Q: The target is an HTH marR-type domain-containing protein from Agathobacter: MKEFTPDKYLGHKINRISRSIDRYFDRKRCSKTECIPRSQGMMIGYIMDNQDQNIFQKDIEAKFHLSGATVTNMLKSLEKNGYIVRTPMENDARLKRIELTQKALDHENRVRENIMVIEEAMYEGFSKEEFNMMLGFLDRVIDNMEKLNK

The starting minibinder is: MTREELIKSIMDLFYDAFAIFNKAKSDKNDKDFDFFFGFGDFDGDDDDDDFSFRTFFLLLLLVLRRKRR

Here is the predicted structure of the unmutated complex.
């Protein structure tokens, strides 16, 4: 009879953490009628973080290394579902700025609250020193993998 | 450090990880992508929910590496 203890291996622990985070997000799902892909949610977040300036389709293409066709389809979906509006610029109607609706802001706030819940849960029980040491160890693991891949 | 500053830092990491994912997904010969995610092929549909938090967490490791390049 073989005995296997995967929890003693770093790769298994990393996988379990990642899957636990995914499970939490799955339980906090959007409504069945209004669920958007995470990639489109990422666009909402980016627009929200940069709304002190006009955001255009080309900015999203450049930021995320996405084709114009891909971004066009994502923006059409977001607009159809009420997350954005696209408004022609007064001095160039061919250039349309992208603005979030209140629905998009509400969605993004819920996402960010869930991120904070996860982060706070991961800190529970650690001192600042312990958690900083753990982050340092993870950086060293990252460094080892970079060396391995040379 | 405020709550808003922490959230923005995390979101910036998400944006960078997503950009790397998209660039690697379009590159037909990306060894870093295959190594980290253990996928032989991606069934490419960019609007699907294929960007799991497992994928995000692994991509954060790649983003941290890329900051040193």
């Amino acid at each position: 009879m073989k005995e296997f203890t995967p929890d003693k291996y770093l790769g298994h622990k990393i996988n379990r953490i990642s899957r636990s985070i995914d499970r939490y997000f799955d339980r906090k799902r959007c409504s069945k009628t209004e669920c958007i892909p995470r990639s489109q949610g990422m666009m909402i977040g980016y627009i929200m973080d940069n709304q002190d300036q006009n955001i255009f389709q080309k900015d999203i293409e450049a930021k995320f290394h996405l084709s114009g066709a891909t971004v066009t389809n994502m923006l059409k979906s977001l607009e159809k579902n009420g997350y954005i509006v696209r408004t022609p610029m007064e001095n160039d109607a061919r250039l349309k700025r992208i603005e979030l609706t209140q629905k998009a802001l509400d969605h993004e706030n819920r996402v960010r609250e869930n991120i904070m819940v996860i982060e706070e849960a991961m800190y529970e029980g650690f001192s600042k020193e312990e958690f900083n040491m753990m982050l340092g160890f993870l950086d060293r693991v990252i460094d080892n993998m970079e060396k391995l891949n040379k | 450090m405020t709550r808003e500053e922490l959230i923005k830092s995390i979101m910036d990491l998400f944006y960078d990880a997503f950009a790397i994912f998209n660039k690697a997904k379009s590159d037909k010969n990306d060894k870093d992508f295959d190594f980290f995610f253990g996928f032989g092929d991606f069934d490419g549909d960019d609007d699907d929910d294929d960007f799991s938090f497992r994928t995000f967490f692994l991509l954060l490791l790649l983003v941290l590496r890329r900051k040193r390049r």

A: Every structure and change in binding discussed here is a computational prediction, not a measurement.

Q: What does F14Y/D16W/F35I do to the binder?

A: It is predicted to be neutral, so the starting design stays. The start has no reliably modelled placement on the target. In the mutant, Y14 rests against target M42, while W16 and I35 find no consistent partner.

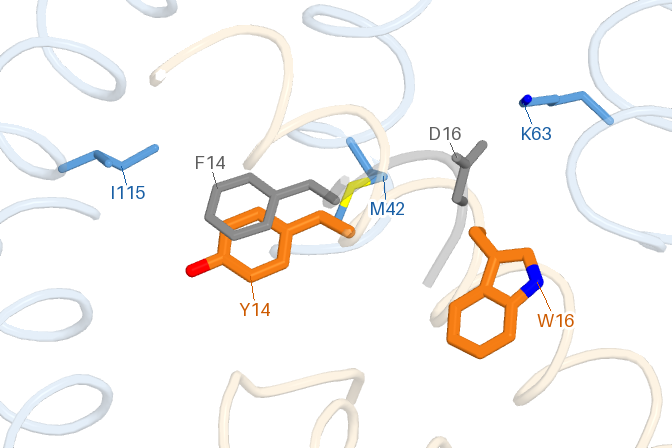
F14Y/D16W with target M42, K63 and I115; old side chains are gray, new ones orange and target residues blue. Throughout, dashed lines are the polar contacts of just the one model drawn; the text goes by what most predictions agree on, which may be fewer bonds.

Q: What about F53L?

A: The prediction is essentially unchanged, and F53 stays. The leucine, in helix 3, makes no lasting contact with the target.

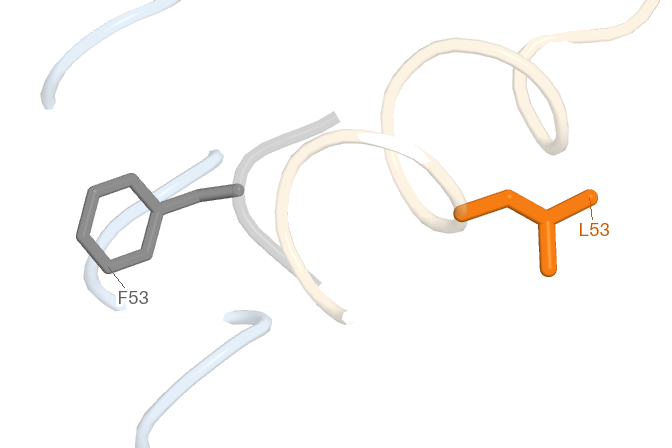
F53L, with the old binder overlaid on the new pose and no target residue near enough to draw.

Q: And L6R?

A: This mutant comes out ahead and becomes the best design so far. R6, in helix 1, forms a salt bridge with target E119. Leucine cannot offer that charge pairing, which may help position the helix.

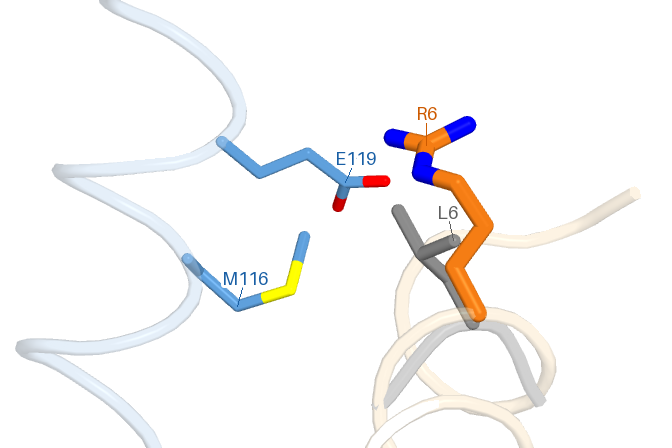
L6R with target M116 and E119.

Q: How does adding F14R/D34K/F51I/F56L fare?

A: It is expected to help, and all four carry forward. R14 keeps the phenylalanine's contact with target I115 but leaves M42. Loop residue 51, previously against M42, now only grazes it and target R38, while L56 newly reaches M42. K34 stays uninvolved. Elsewhere, binder K8 and M11 meet target D49 and I115, and binder D50 hydrogen-bonds to the target's S39 backbone. No single substitution can take the credit.

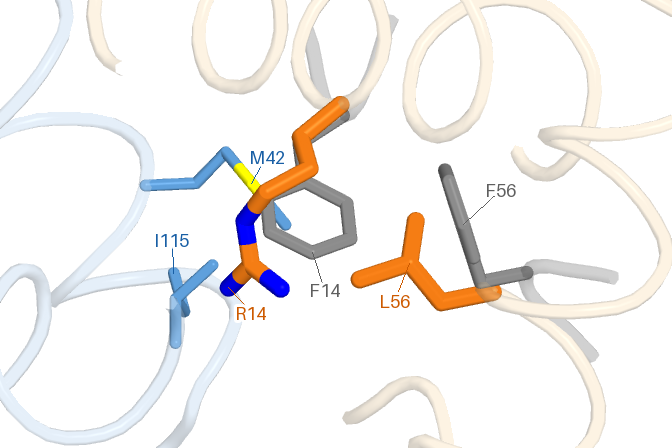
F14R/F56L with target M42 and I115.

Q: What happens with R6L/A19S?

A: It falls behind in the prediction and is dropped. L6 trades arginine's glancing contacts for packing against target M116. S19 stays against target F64 and adds a hydrogen bond to the K63 backbone. However, the binder shifts, and its I7, M11 and R14 all lose target I115, which may outweigh those gains.

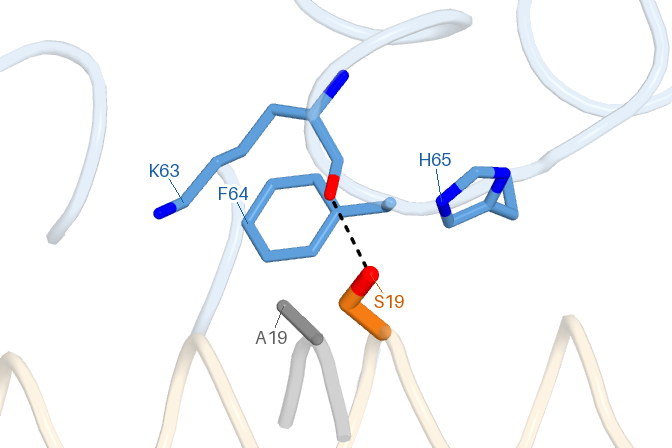
A19S with target K63, F64 and H65.

Q: And R6W/I10N/Y15R/A19S?

A: This is predicted to be strongly deleterious and is discarded. The binder no longer has a dependable placement. Before, its I10 lies against target I115 and E119, while its Y15 nestles against target G45, Y46 and F64, hydrogen-bonding to the G45 and Y46 backbones and to D49 and R112. Losing that tyrosine is a plausible cause, though the substitutions are not separated.

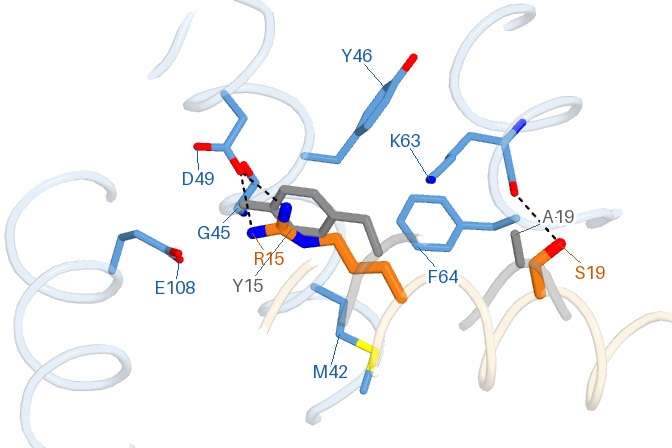
Y15R/A19S with target M42, G45, Y46, D49, K63, F64 and E108.

Q: What does I7F/F53Y do?

A: It is expected to hurt, so neither is kept. I7 touches target R112, I115 and M116, whereas the bulkier F7 retains only M116. Y53 keeps target D22 and F25 but exchanges hydrophobic I21 for R29 and R38. Either change could be responsible.

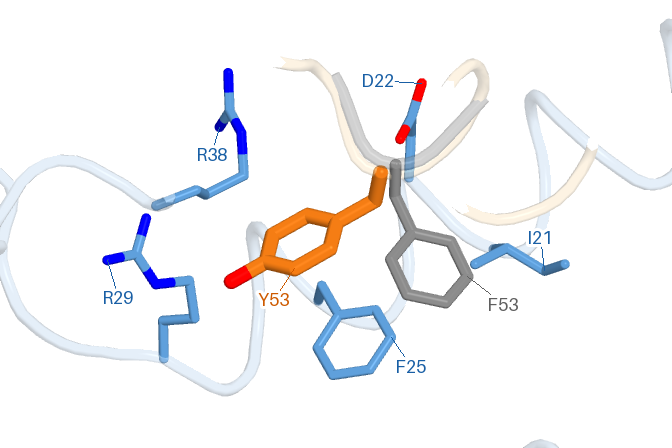
F53Y with target I21, D22, F25, R29 and R38.

Q: How about I7L?

A: It comes out about level, and I7 stays. Leucine holds target R112 and M116 but not I115, and binder K8 loses target D49, apparently at little cost.

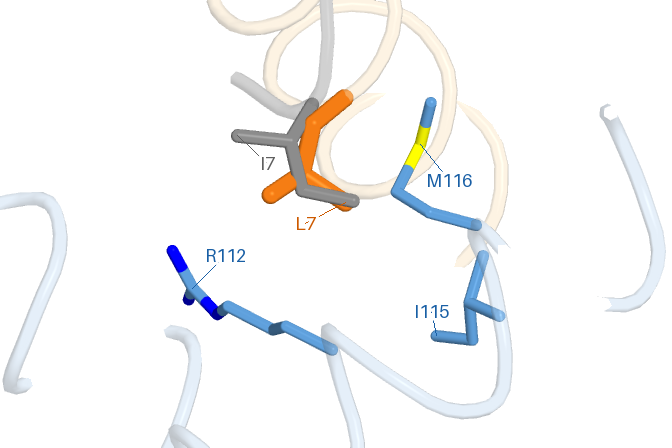
I7L with target R112, I115 and M116.

Q: And F18H/K23F?

A: The mutant lands far behind in the prediction and is dropped. No reliable binding arrangement remains. F18 normally sits against target S39, M42 and F64, while K23 only brushes target H65. Putting polar histidine into that largely hydrophobic patch seems the likelier problem, but K23F may contribute.

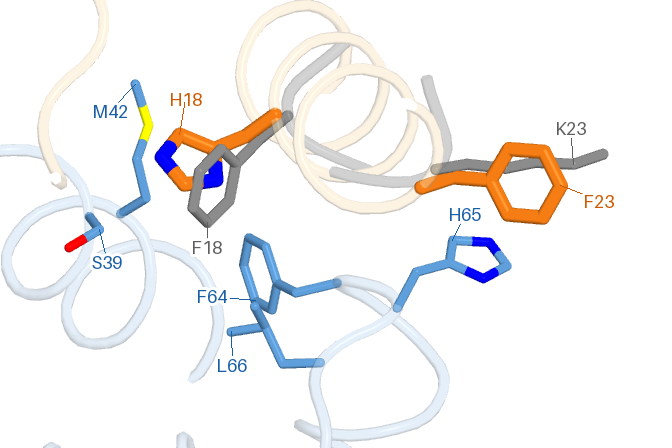
F18H/K23F with target S39, M42, F64, H65 and L66.

Q: What comes of S26A/D41A/R65K?

A: It is predicted to be beneficial, making it the best design so far. Positions 26 and 41 have no stable target partners before or after. K65, in helix 3, preserves arginine's salt bridges to target D143 and E146 and its contact with I142, and now also lies against D139. Binder F35 gains target E146, binder I7 loses target I115, and binder R54 moves away from target R19. Reduced repulsion between those arginines may contribute.

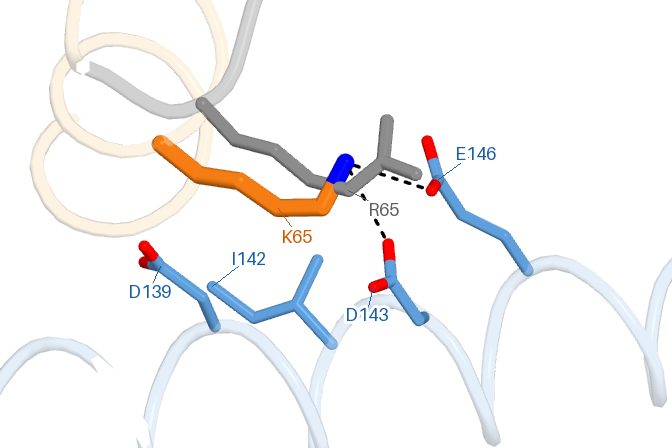
R65K with target D139, I142, D143 and E146.

Q: What about D30S/G38S/T55G?

A: The prediction puts it behind, so it is set aside. None of the original residues engages the target consistently. S38, in helix 2, adds a hydrogen bond to target N149, but binder F53 and F57 lose target S18, and K65 loses its salt bridge to target E146. Those indirect losses may explain the result.

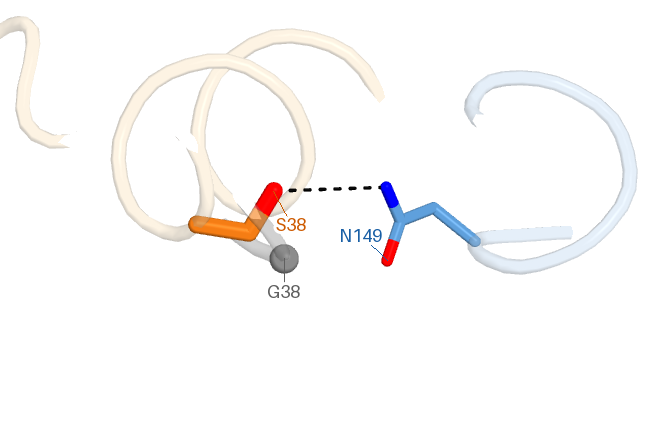
G38S with target N149.

Q: And F39L?

A: No real change is expected, and F39 stays. The smaller leucine gives up contact with target M145, suggesting that this helix 2 contact matters little.

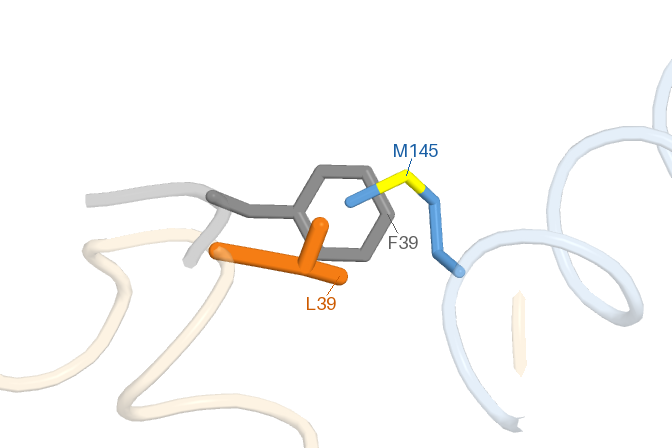
F39L with target M145.

Q: How does D50F fare?

A: It is predicted to be deleterious and is not kept. The loop's D50 fits against target P37 and R38, hydrogen-bonding to the R38 and S39 backbones and the S39 side chain. Phenylalanine's side chain cannot make those bonds and merely skims target R29 and R38, so this spot appears to prefer a hydrogen-bond acceptor.

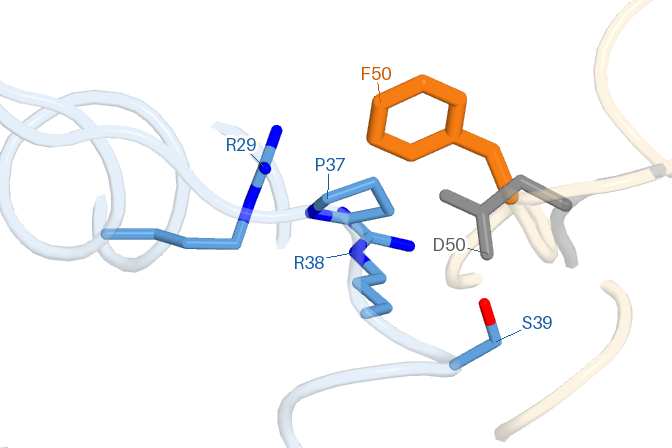
D50F with target R29, P37, R38 and S39.

Q: What does L59A do?

A: It comes out ahead in the prediction and carries forward. Neither side chain at this helix 3 position steadily touches the target. Binder K34 gains target N149, but binder F35 loses target M145 and E146, and binder D32 approaches the like-charged E146. These contacts do not explain the gain.

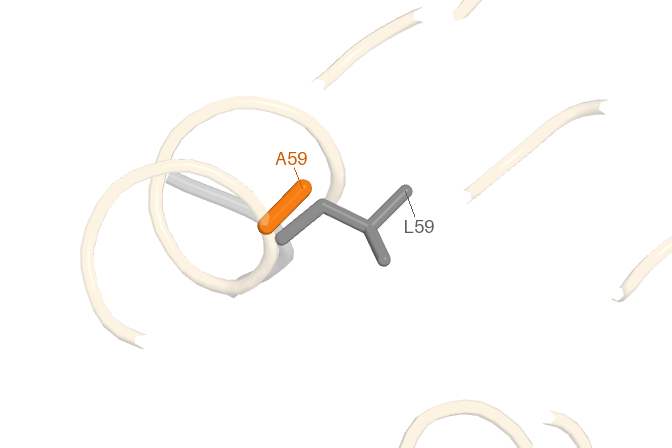
L59A, with no target residue near enough to draw.

Q: And F53Y on its own?

A: It is expected to hurt greatly, so F53 stays. Phenylalanine lies against target S18, I21, D22 and F25. Tyrosine loses S18 and I21 while gaining R38 and a hydrogen bond from its own backbone to D22. Binder R66 also loses its salt bridge to target E146. Both mutants carrying Y53 lose I21, suggesting that the hydroxyl draws the ring out of a snug site.

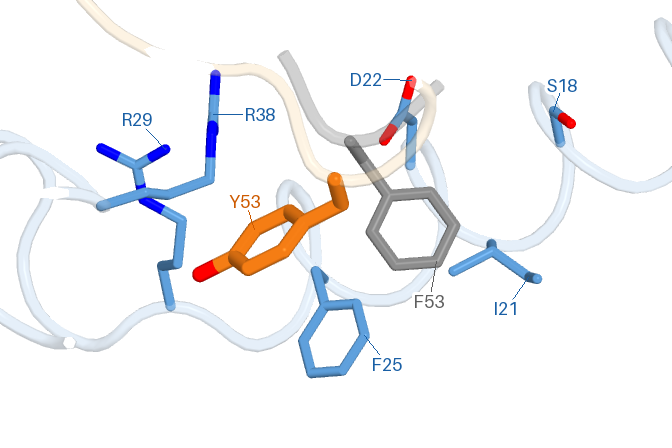
F53Y with target S18, I21, D22, F25, R29 and R38.

Q: What about F57L?

A: This mutant comes out far behind in the prediction and is discarded. F57, in helix 3, spans target I17 and S18, whereas leucine reaches only S18. The binder's loop contacts also rearrange, with D50 gaining a salt bridge to target R29. The ring's larger surface may help seat helix 3.

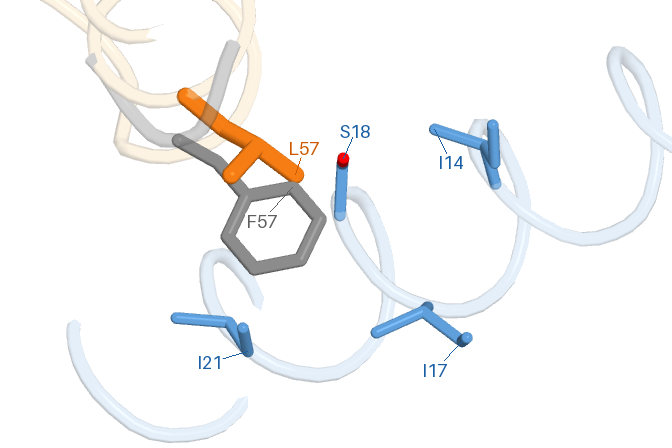
F57L with target I14, I17, S18 and I21.

Q: And I7L/D48P?

A: The pair is predicted to be beneficial and is kept. Like I7, L7 touches target R112 and M116, and loop position 48 has no regular partner either way. Binder R6, F35 and L61 gain target Y123, E146 and I142, while binder M11, K34 and F57 lose target I115, N149 and I17. Proline may stiffen the loop, but I7L's neutral result comes from an earlier background, so the credit is uncertain.

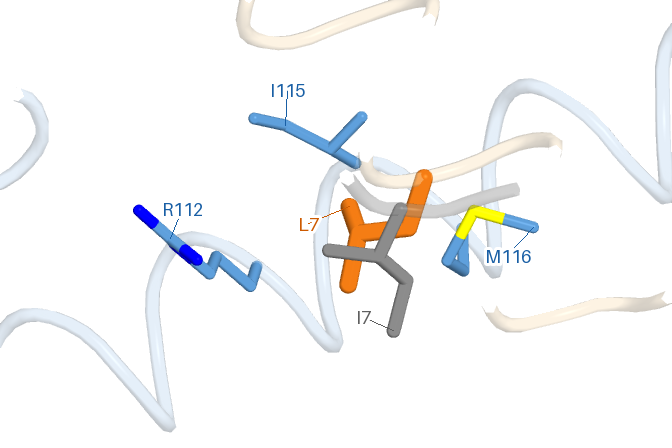
I7L with target R112, I115 and M116.

Q: Which design is best overall?

A: The one just reached, carrying L6R/I7L/F14R/S26A/D34K/D41A/D48P/F51I/F56L/L59A/R65K. It comes out far ahead of the start, with a confidently predicted interface. Its sequence is: MTREERLKSIMDLRYDAFAIFNKAKADKNDKDFKFFFGFGAFDGDDDPDDISFRTLFLALLLVLKRKRR

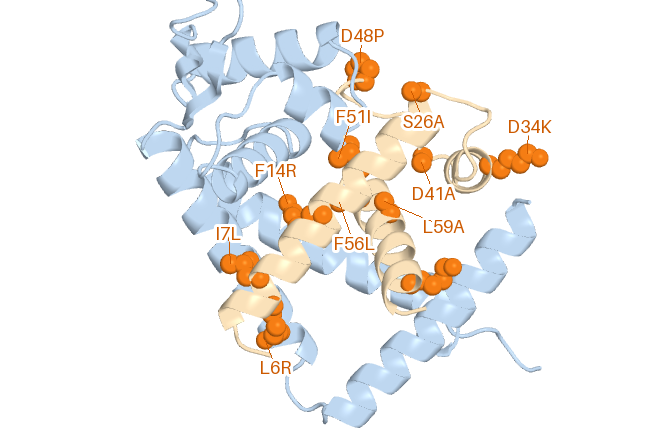
The final complex, with the target pale blue, the binder pale orange and side chains that differ from the start as orange spheres.

Q: What does this target want from a binder?

A: Along helix 1, the predictions favor arginines at 3 and 6 near the target's acidic stretch from E113 to E120, and aliphatic residues at 7 and 10 against target R112, I115 and M116. They favor keeping Y15, which combines packing and hydrogen bonds around target Y46 and D49, and F18, against target M42 and F64. The evidence for those two comes from combined substitutions.

In the loop, they favor D50 as a hydrogen-bond acceptor for target R38 and S39. In helix 3, they favor phenylalanines at 53 and 57 near target S18, leucine at 56 against target M42, and positive residues at 65, 66 and 68 facing target D139, D143 and E146.

The clearest things to avoid, by these predictions, are tyrosine at 53, leucine at 57 and phenylalanine at 50. Positions away from the target also deserve attention, since alanine at 59 is expected to help without making a contact of its own.